The binder covers a largely hydrophobic surface of its target, an HTH iclR-type domain-containing protein from Zavarzinia. Phenylalanine-rich helices form much of this surface, and the neighbouring loops offer backbone groups for hydrogen bonding. The binder is a 64-residue miniprotein with two helices. All structures and binding effects described here are predicted by computation, not measured.

Target sequence: MVTRSEEMDNSRLFTIHFLRFFLRASRQMTEAFDGDMEMAIIAQAVAISTVEALLRENNFKEEFRSLDAIVGTERQRGCNALSISQATGLPRETVRRKMLRLVEMDILIRRGKGDFIIRPGVVQGPIYRALYQDIAVMAARMFGDCLDDGIFNLVGKTST

Starting binder, the first running best: MTREEILKILEEALVFPVNMQLDFIERDNGPLSPERREKMFSFLFDMYRNLMVSVLDELEEESQ

Predicted complex (target, then binder):
């Protein structure tokens, strides 16, 4: 017998809010790449890898706080199929082939053998907006719903 | 609720759907070795977790 209780069993409401977020985010991610989840994963890994060294610089958070700020080619660290394979767990041959497809889609620039970067300005376009900005909005919505229903509450803040 | 309690709930909730994403990937591309599957799980889990940390940070900052 399942206890339907006033003990704040929020499991159904939380599941609704969380799964709605996750399913919508998953669909958004795959639709940006014609249903190819591996392409979506690789694109995210490349974006993270190419700016990772910059995250350690004093000015990066100030200069590039907004997704609207463009990271130029000279500021990006190149990546290759091996490093993305190691980061994602995808087989290197799969990564290599799909990184070349991302070049054909004008998402990546191949600067040389084993040296790929994100095309400047593409982060402001619809593909990376779907991967980062729109999914972040969906997550914030899920948090808001959980706060509104009393599933979450923040220390020092009332939810009334 | 503390920040850690909220994050624990979200981390536990991620396990099943991330494994479902991995199942779809294997359906489309053939099975991953257990080692590769664990790496991909960690990548996806960390990506969603970091997103949730970022949103939580923003909510706490706004409550200042």
């Amino acid at each position: 017998m399942v206890t339907r209780s006033e003990e704040m069993d929020n499991s159904r409401l939380f599941t609704i809010h969380f799964l709605r977020f996750f399913l919508r985010a998953s669909r958004q991610m795959t639709e940006a790449f014609d249903g190819d989840m591996e392409m979506a994963i690789i694109a995210q890994a490349v974006a993270i890898s190419t700016v990772e060294a910059l995250l350690r610089e004093n000015n990066f958070k100030e200069e590039f706080r907004s997704l609207d700020a463009i990271v130029g080619t000279e500021r990006q660290r190149g990546c290759n199929a091996l490093s993305i394979s190691q980061a994602t767990g995808l087989p290197r041959e799969t990564v290599r082939r799909k990184m070349l497809r991302l070049v054909e889609m004008d998402i990546l620039i191949r600067r040389g053998k084993g040296d790929f970067i994100i095309r400047p300005g593409v982060v402001q376009g619809p593909i990376y907006r779907a991967l980062y900005q729109d999914i972040a909005v969906m997550a914030a919505r899920m948090f808001g719903d959980c706060l509104d229903d009393g599933i979450f509450n923040l220390v020092g803040k009332t939810s009334t | 609720m503390t920040r850690e309690e909220i994050l624990k709930i979200l981390e536990e909730a991620l396990v099943f759907p991330v494994n479902m994403q991995l199942d779809f990937i294997e359906r489309d591309n053939g099975p991953l070795s257990p080692e590769r599957r664990e790496k991909m799980f960690s990548f996806l889990f960390d990506m969603y977790r970091n997103l949730m940390v970022s949103v939580l940070d923003e909510l706490e900052e706004e409550s200042q």

Problem 1. In the binder's first helix, A13 touches target F14 and F18, while L14 touches target F18 and F22. Compared with the running best, does A13→V + L14→F improve predicted binding?

Solution. No, predicted binding declines sharply, and the binder cannot be placed reliably. Both side chains grow and may crowd the target's rings, but their effects cannot be separated.

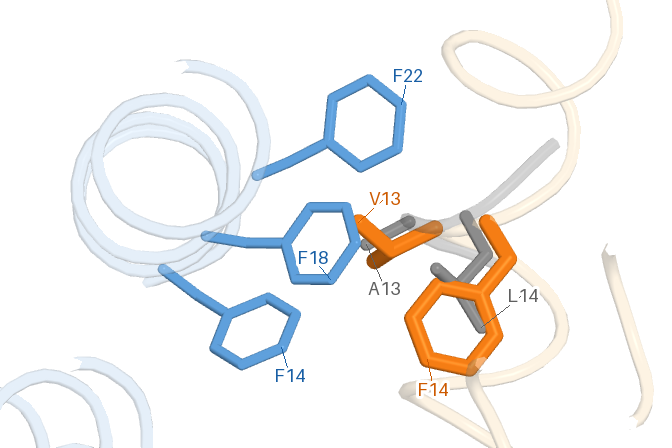
A13→V + L14→F beside target F14, F18 and F22, with old side chains gray, new ones orange and target residues blue. Dashes in these pictures mark polar contacts in a single prediction; the text counts only contacts that most of the models share.

Problem 2. Binder M1 rests on target F152 and N153 and hydrogen-bonds to the latter; binder I6 also meets F152. Which predicted bin fits M1→E + I6→K: stronger binder, weaker binder or no change?

Solution. Weaker binder, by a wide predicted margin, with no dependable bound arrangement. Charged groups probably make poor replacements for the nonpolar cover over target F152.

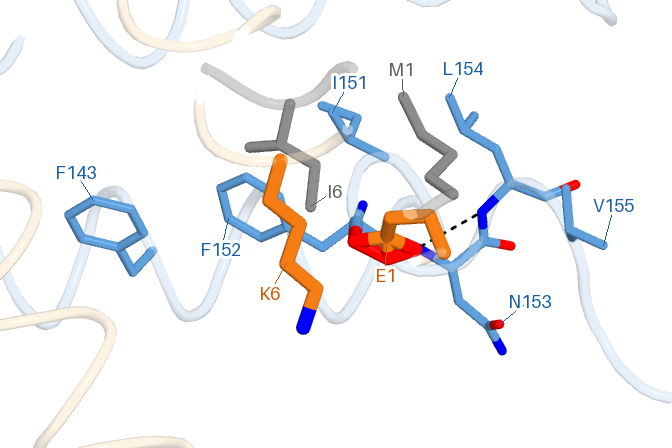
M1→E + I6→K near target F143, F152 and N153.

Problem 3. Binder N29 touches target E38, and binder M52, in the second helix, lies against target F21, M142 and F143. Is N29→H + M52→P predicted to favour or disfavour binding?

Solution. It strongly disfavours predicted binding, and no convincing complex emerges. Proline lacks the backbone hydrogen a helix needs, making it the likelier culprit, though this step does not isolate it.

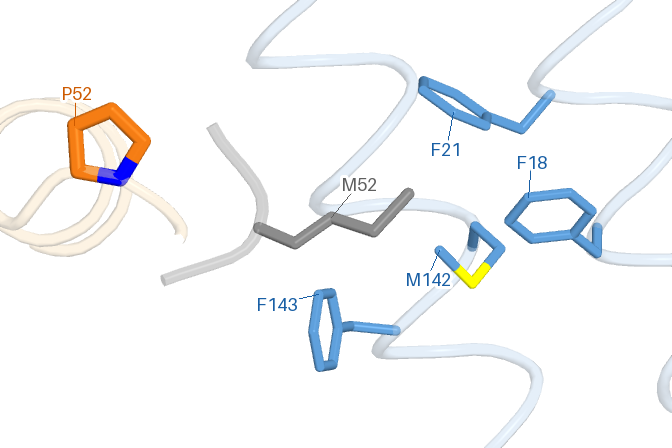
M52→P, laid onto the running best's pose, among target F18, F21, M142 and F143.

Problem 4. On the binder's second helix, K39 meets target loop residue G89, and L59 meets target F143. Could K39→R + L59→F give a tighter predicted hold?

Solution. Yes, a tighter hold is predicted, and this becomes the running best. Binder R39 keeps the G89 contact and hydrogen-bonds to the backbone of target Q86, while binder F59 spreads over target A140, F143, G144 and L147. Binder E61 also gains a salt bridge to target R65. The ring plausibly fills its site more fully, but either mutation could supply the gain.

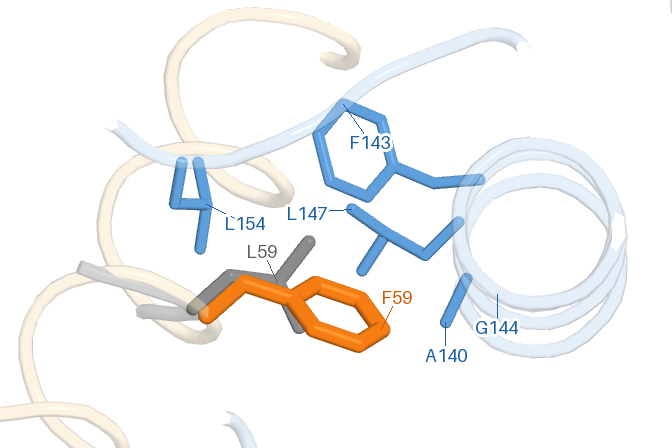
L59→F beside target A140, F143, G144 and L147.

Problem 5. Binder F59 now covers the patch around target F143, and binder E61 pairs with target R65. If F59→I + E61→D were made, would you expect a stronger or weaker binder?

Solution. Neither; predicted binding is comparable, so the running best stays. Binder I59 reaches only target F143, and the salt bridge disappears. New contacts elsewhere, including binder Y48 with target M29, may compensate.

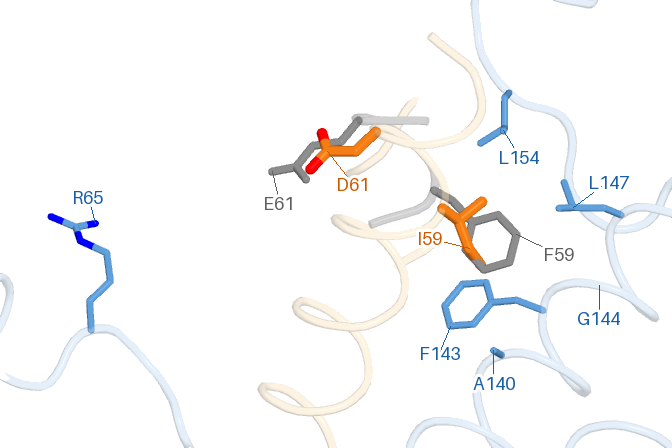
F59→I + E61→D with target R65, F143 and L147.

Problem 6. Binder A13 sits against target F14 and F18, and binder F59 against the target's F143 patch. Does A13→K + F59→Y improve predicted binding over the running best?

Solution. No, predicted binding falls steeply, leaving no trustworthy placement. A long, charged lysine probably fits badly against the aromatic rings, although this step alone cannot clear the tyrosine.

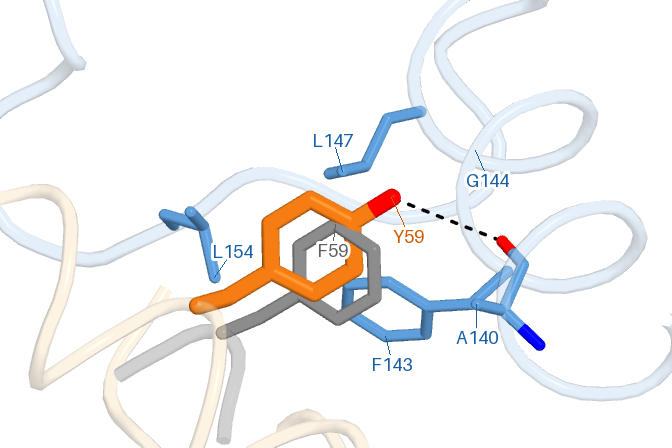
F59→Y beside target A140, F143, G144 and L147.

Problem 7. Binder I9 spans target F14 and F152, while binder S63 touches target K157. Would you sort I9→A + S63→P as predicted stronger, weaker or unchanged?

Solution. A much weaker binder is predicted. Binder A9 retains only target F14, P63 has no lasting contact, and binder M1 loses part of its attachment to target N153. Alanine seems too short to span the rings, and proline may disturb the helix end.

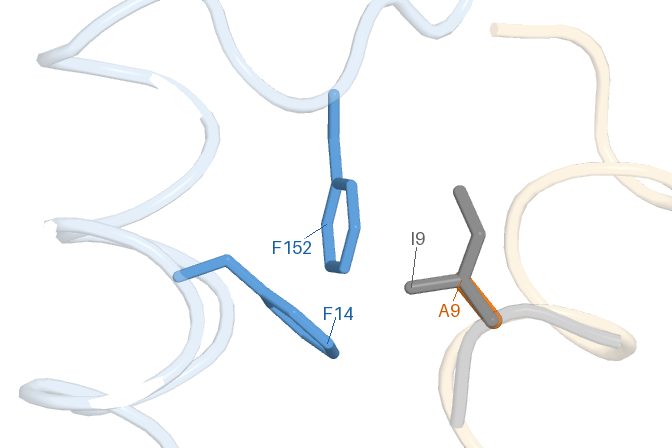
I9→A with target F14 and F152.

Problem 8. Binder M1 lies along target F152 and N153; near the chain's other end, binder F59 covers the target's F143 patch. Does M1→W + F59→M favour or disfavour modelled binding?

Solution. It heavily disfavours modelled binding, and the binder's position becomes uncertain. Tryptophan may be too bulky for the target loop, but there are no reliable contacts to show which mutation matters.

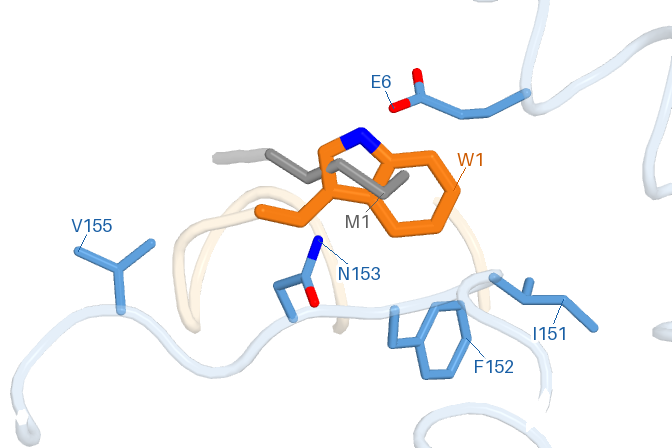
M1→W near target I151, F152, N153 and V155.

Problem 9. Binder M1 contacts target F152 and N153, while binder Q21 touches target F22 and hydrogen-bonds to target S26. Could M1→Q + Q21→T tighten the predicted hold?

Solution. No, a looser hold is predicted. Binder Q1 still meets F152 and hydrogen-bonds to the backbone of target I151 and N153, but binder T21 only grazes F22. Threonine is probably too short to reach target S26, which may account for some of the loss.

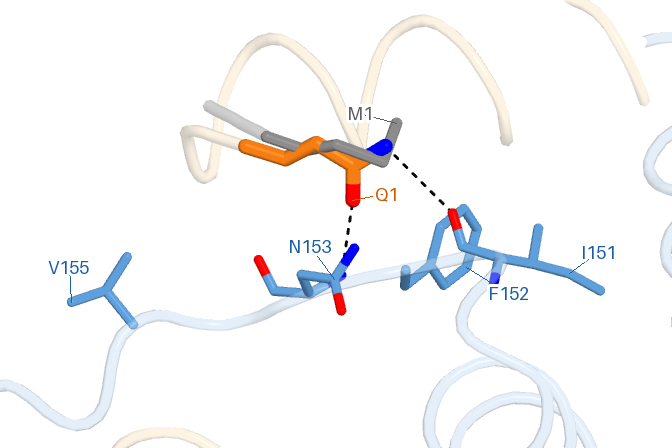
M1→Q beside target I151, F152 and N153.

Problem 10. Binder P17, within the first helix, touches target F22. Binder M40 touches target L90 and shares a backbone hydrogen bond with target T88. Would you expect P17→G + M40→L to make a stronger or weaker binder?

Solution. Stronger, by prediction, and both mutations join the running best. Binder L40 keeps the backbone bond and settles against target I41 and T88, while G17 hardly reaches F22. Binder F16 and L32 gain contacts with target L19 and P91, respectively. Leucine may fit better, or removing proline may let the helix adjust.

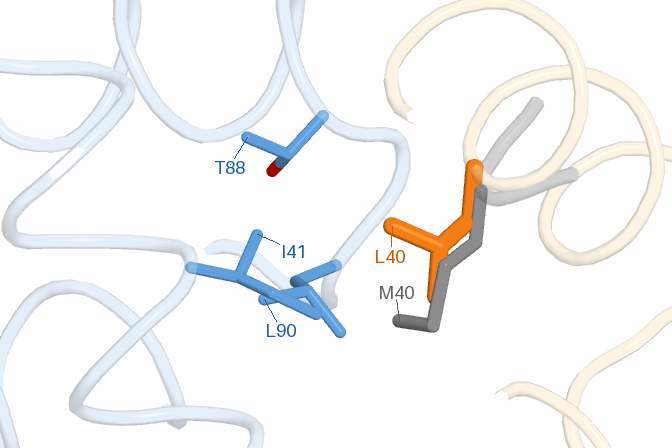
M40→L among target I41, T88 and L90.

Problem 11. Binder Q21 meets target F22 and M37 and hydrogen-bonds to S26; binder I25 meets target M37 and E38. Is Q21→L + I25→Y predicted to bind better than the running best?

Solution. No, predicted binding declines. Binder L21 touches F22 and S26 without the hydrogen bond. Binder Y25 adds a contact with target L90 and a hydrogen bond to E38, but binder N29 and L32 lose their contacts. These losses apparently outweigh the additions.

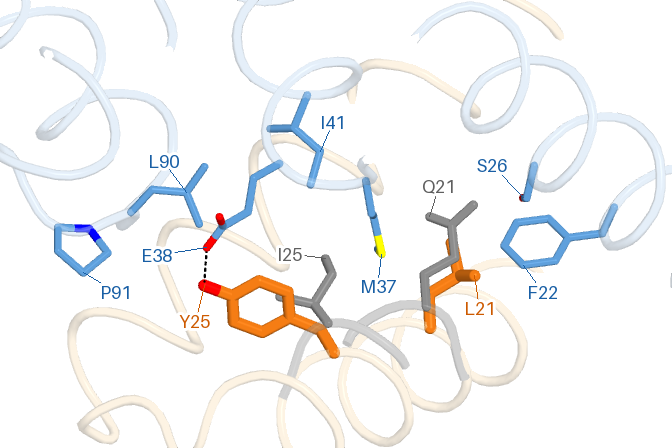
Q21→L + I25→Y near target F22, S26, M37, E38 and L90.

Problem 12. Binder L14 leans on target F18 and F22, and binder Y48 also meets F22. In which predicted bin does L14→I + Y48→S belong: stronger, weaker or no change?

Solution. Weaker, and the predicted drop is large. Binder I14 keeps only F18, and S48 scarcely brushes F22. Both mutations withdraw from the same target ring, suggesting that covering it matters.

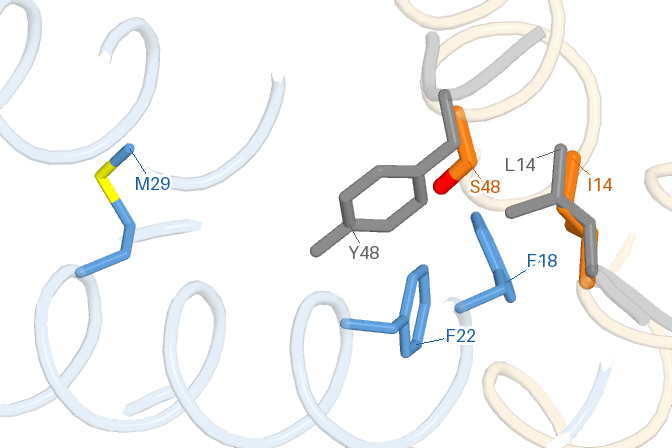
L14→I + Y48→S beside target F18, F22 and M29.

Problem 13. Binder I9 bridges target F14 and F152, and binder Q21 engages target F22, S26 and M37. Is I9→L + Q21→L expected to favour or disfavour binding?

Solution. It is expected to disfavour binding greatly. Binder L9 touches target S11 and F14 but leaves F152, as does binder L10. Binder L21 keeps F22 and M37 but lacks the S26 bond. The drop exceeds that in step 11, which shares Q21→L, hinting that side-chain shape at position 9 matters.

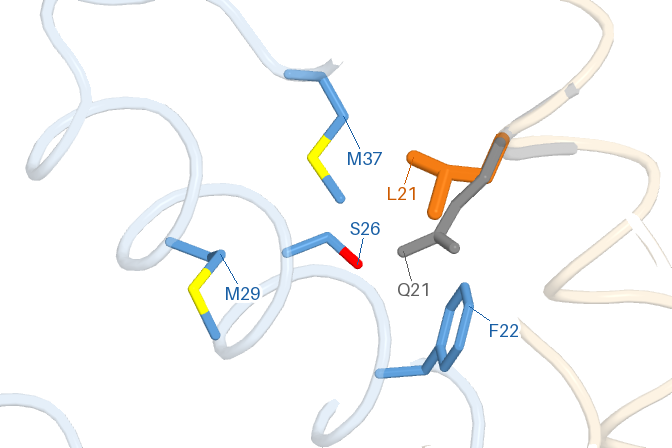
Q21→L among target F22, S26, M29 and M37.

Problem 14. Binder E60 and S63, near the end of the second helix, only skim target L154. Could E60→D + S63→D give a tighter modelled hold?

Solution. No, the modelled hold is far looser. Binder D60 makes no stable contact, and D63 just brushes target L154 and K157. Binder M1 loses some contact with target N153, and binder L51 leaves target A136. Aspartate suits helices poorly, but the contacts do not readily explain so large a drop.

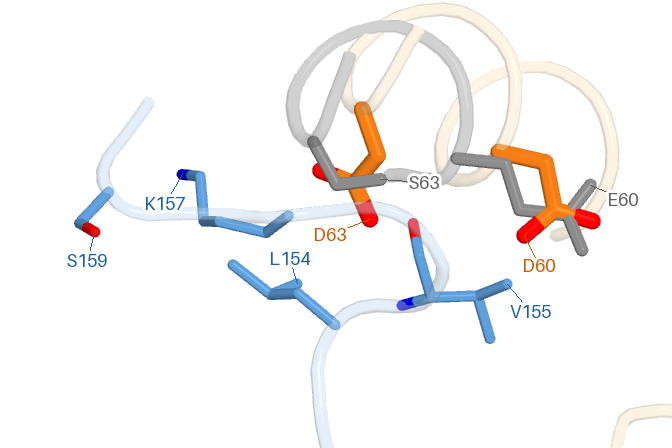
E60→D + S63→D near target L154, V155 and K157.

Problem 15. Binder R36 lies against target G89 and P91, hydrogen-bonding to the G89 backbone, while binder S63 grazes target L154. With R36→N + S63→H, would you expect a stronger or weaker binder?

Solution. Neither; the prediction is comparable, and the running best is retained. Binder N36 loses P91 but preserves the G89 bond, and H63 rests on target L154. Keeping that hydrogen bond may matter more than arginine's charge.

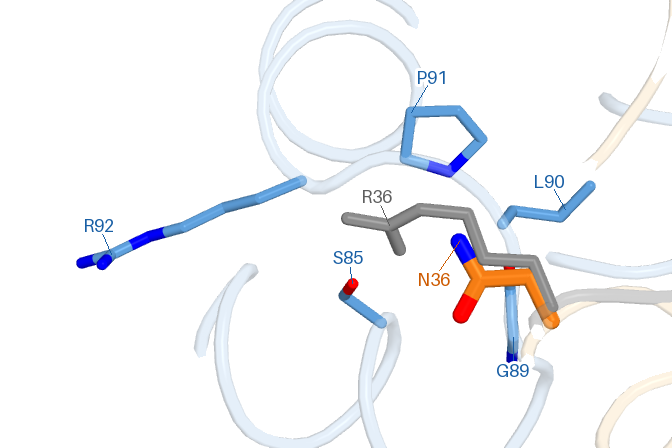
R36→N beside target G89, L90 and P91.

Problem 16. Binder I6 touches target F143 and F152, and binder F59 covers target A140, F143, G144 and L147. Does I6→V + F59→Y improve predicted binding over the running best?

Solution. No, predicted binding is on a par, so neither mutation is kept. Binder V6 meets target F152 and L154, while Y59 meets target F143, L147 and K157. Both changes are conservative, which may explain the tolerance. This points toward A13→K as the trouble in step 6, although the backgrounds differ.

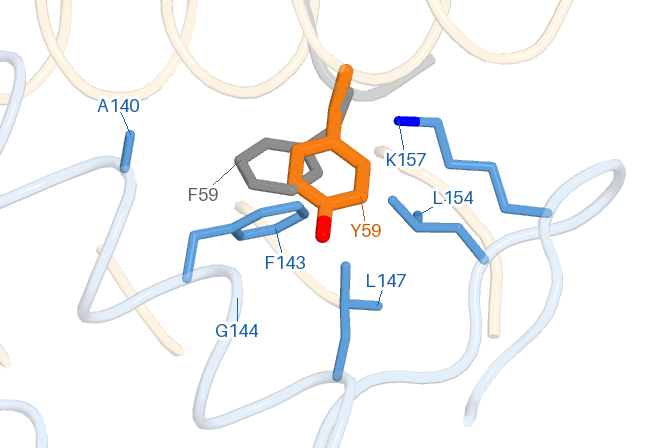
F59→Y with target F143, L147 and K157.

Problem 17. Binder I9 contacts target F14 and F152, and binder Y48 contacts target F22. How does I9→V + Y48→F sort in prediction: stronger binder, weaker binder or no change?

Solution. A weaker binder is predicted. Binder V9 keeps both partners and F48 adds target F21, so their contacts do not explain the decline. Losses elsewhere, including binder Q21 parting from target M37, may contribute.

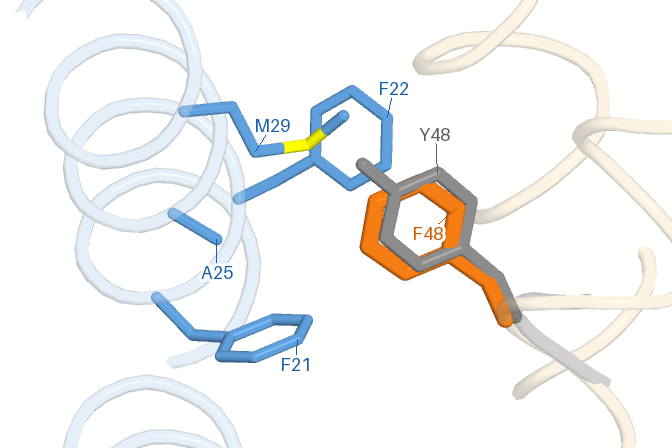
Y48→F near target F21, F22, A25 and M29.

The overall best design carries P17→G + K39→R + M40→L + L59→F, from steps 4 and 10, and is predicted to bind far better than the start, with a confidently modelled interface.

Final sequence: MTREEILKILEEALVFGVNMQLDFIERDNGPLSPERRERLFSFLFDMYRNLMVSVLDEFEEESQ

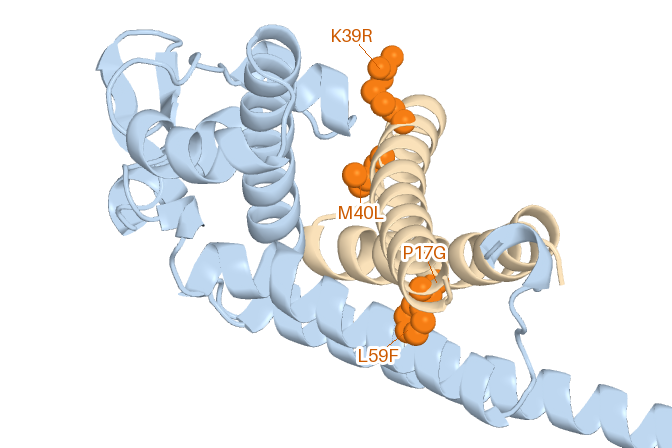
The whole final complex, with the target pale blue, the binder pale orange and the side chains that differ from the start as orange spheres.

The predictions favour a closely fitted hydrophobic face over the target's phenylalanines. Binder M1, I6, I9 and L10 gather around target F152, a small A13 sits against target F14 and F18, and binder L14 and Y48 cover target F22. Isoleucine appears preferable at position 9, where every replacement belonged to a poorer variant. Along the second helix, nonpolar L40, F43 and L44 meet target I41, binder M52 meets target F21 and M142, and binder V55, L56 and F59 surround target F143. Position 59 also accepts isoleucine or tyrosine in some combinations.

The favoured polar contacts are hydrogen bonds from binder Q21 to target S26, from arginine or asparagine at binder position 36 to target G89, and from the backbone at binder positions 1 and 40 to target N153 and T88.

The predictions argue against charge at binder positions 1, 6 and 13, extra bulk at 1, 13 and 14, a small residue at 48, proline in the second helix and aspartates near its end. Because every step pairs two mutations, each single-position preference remains an inference.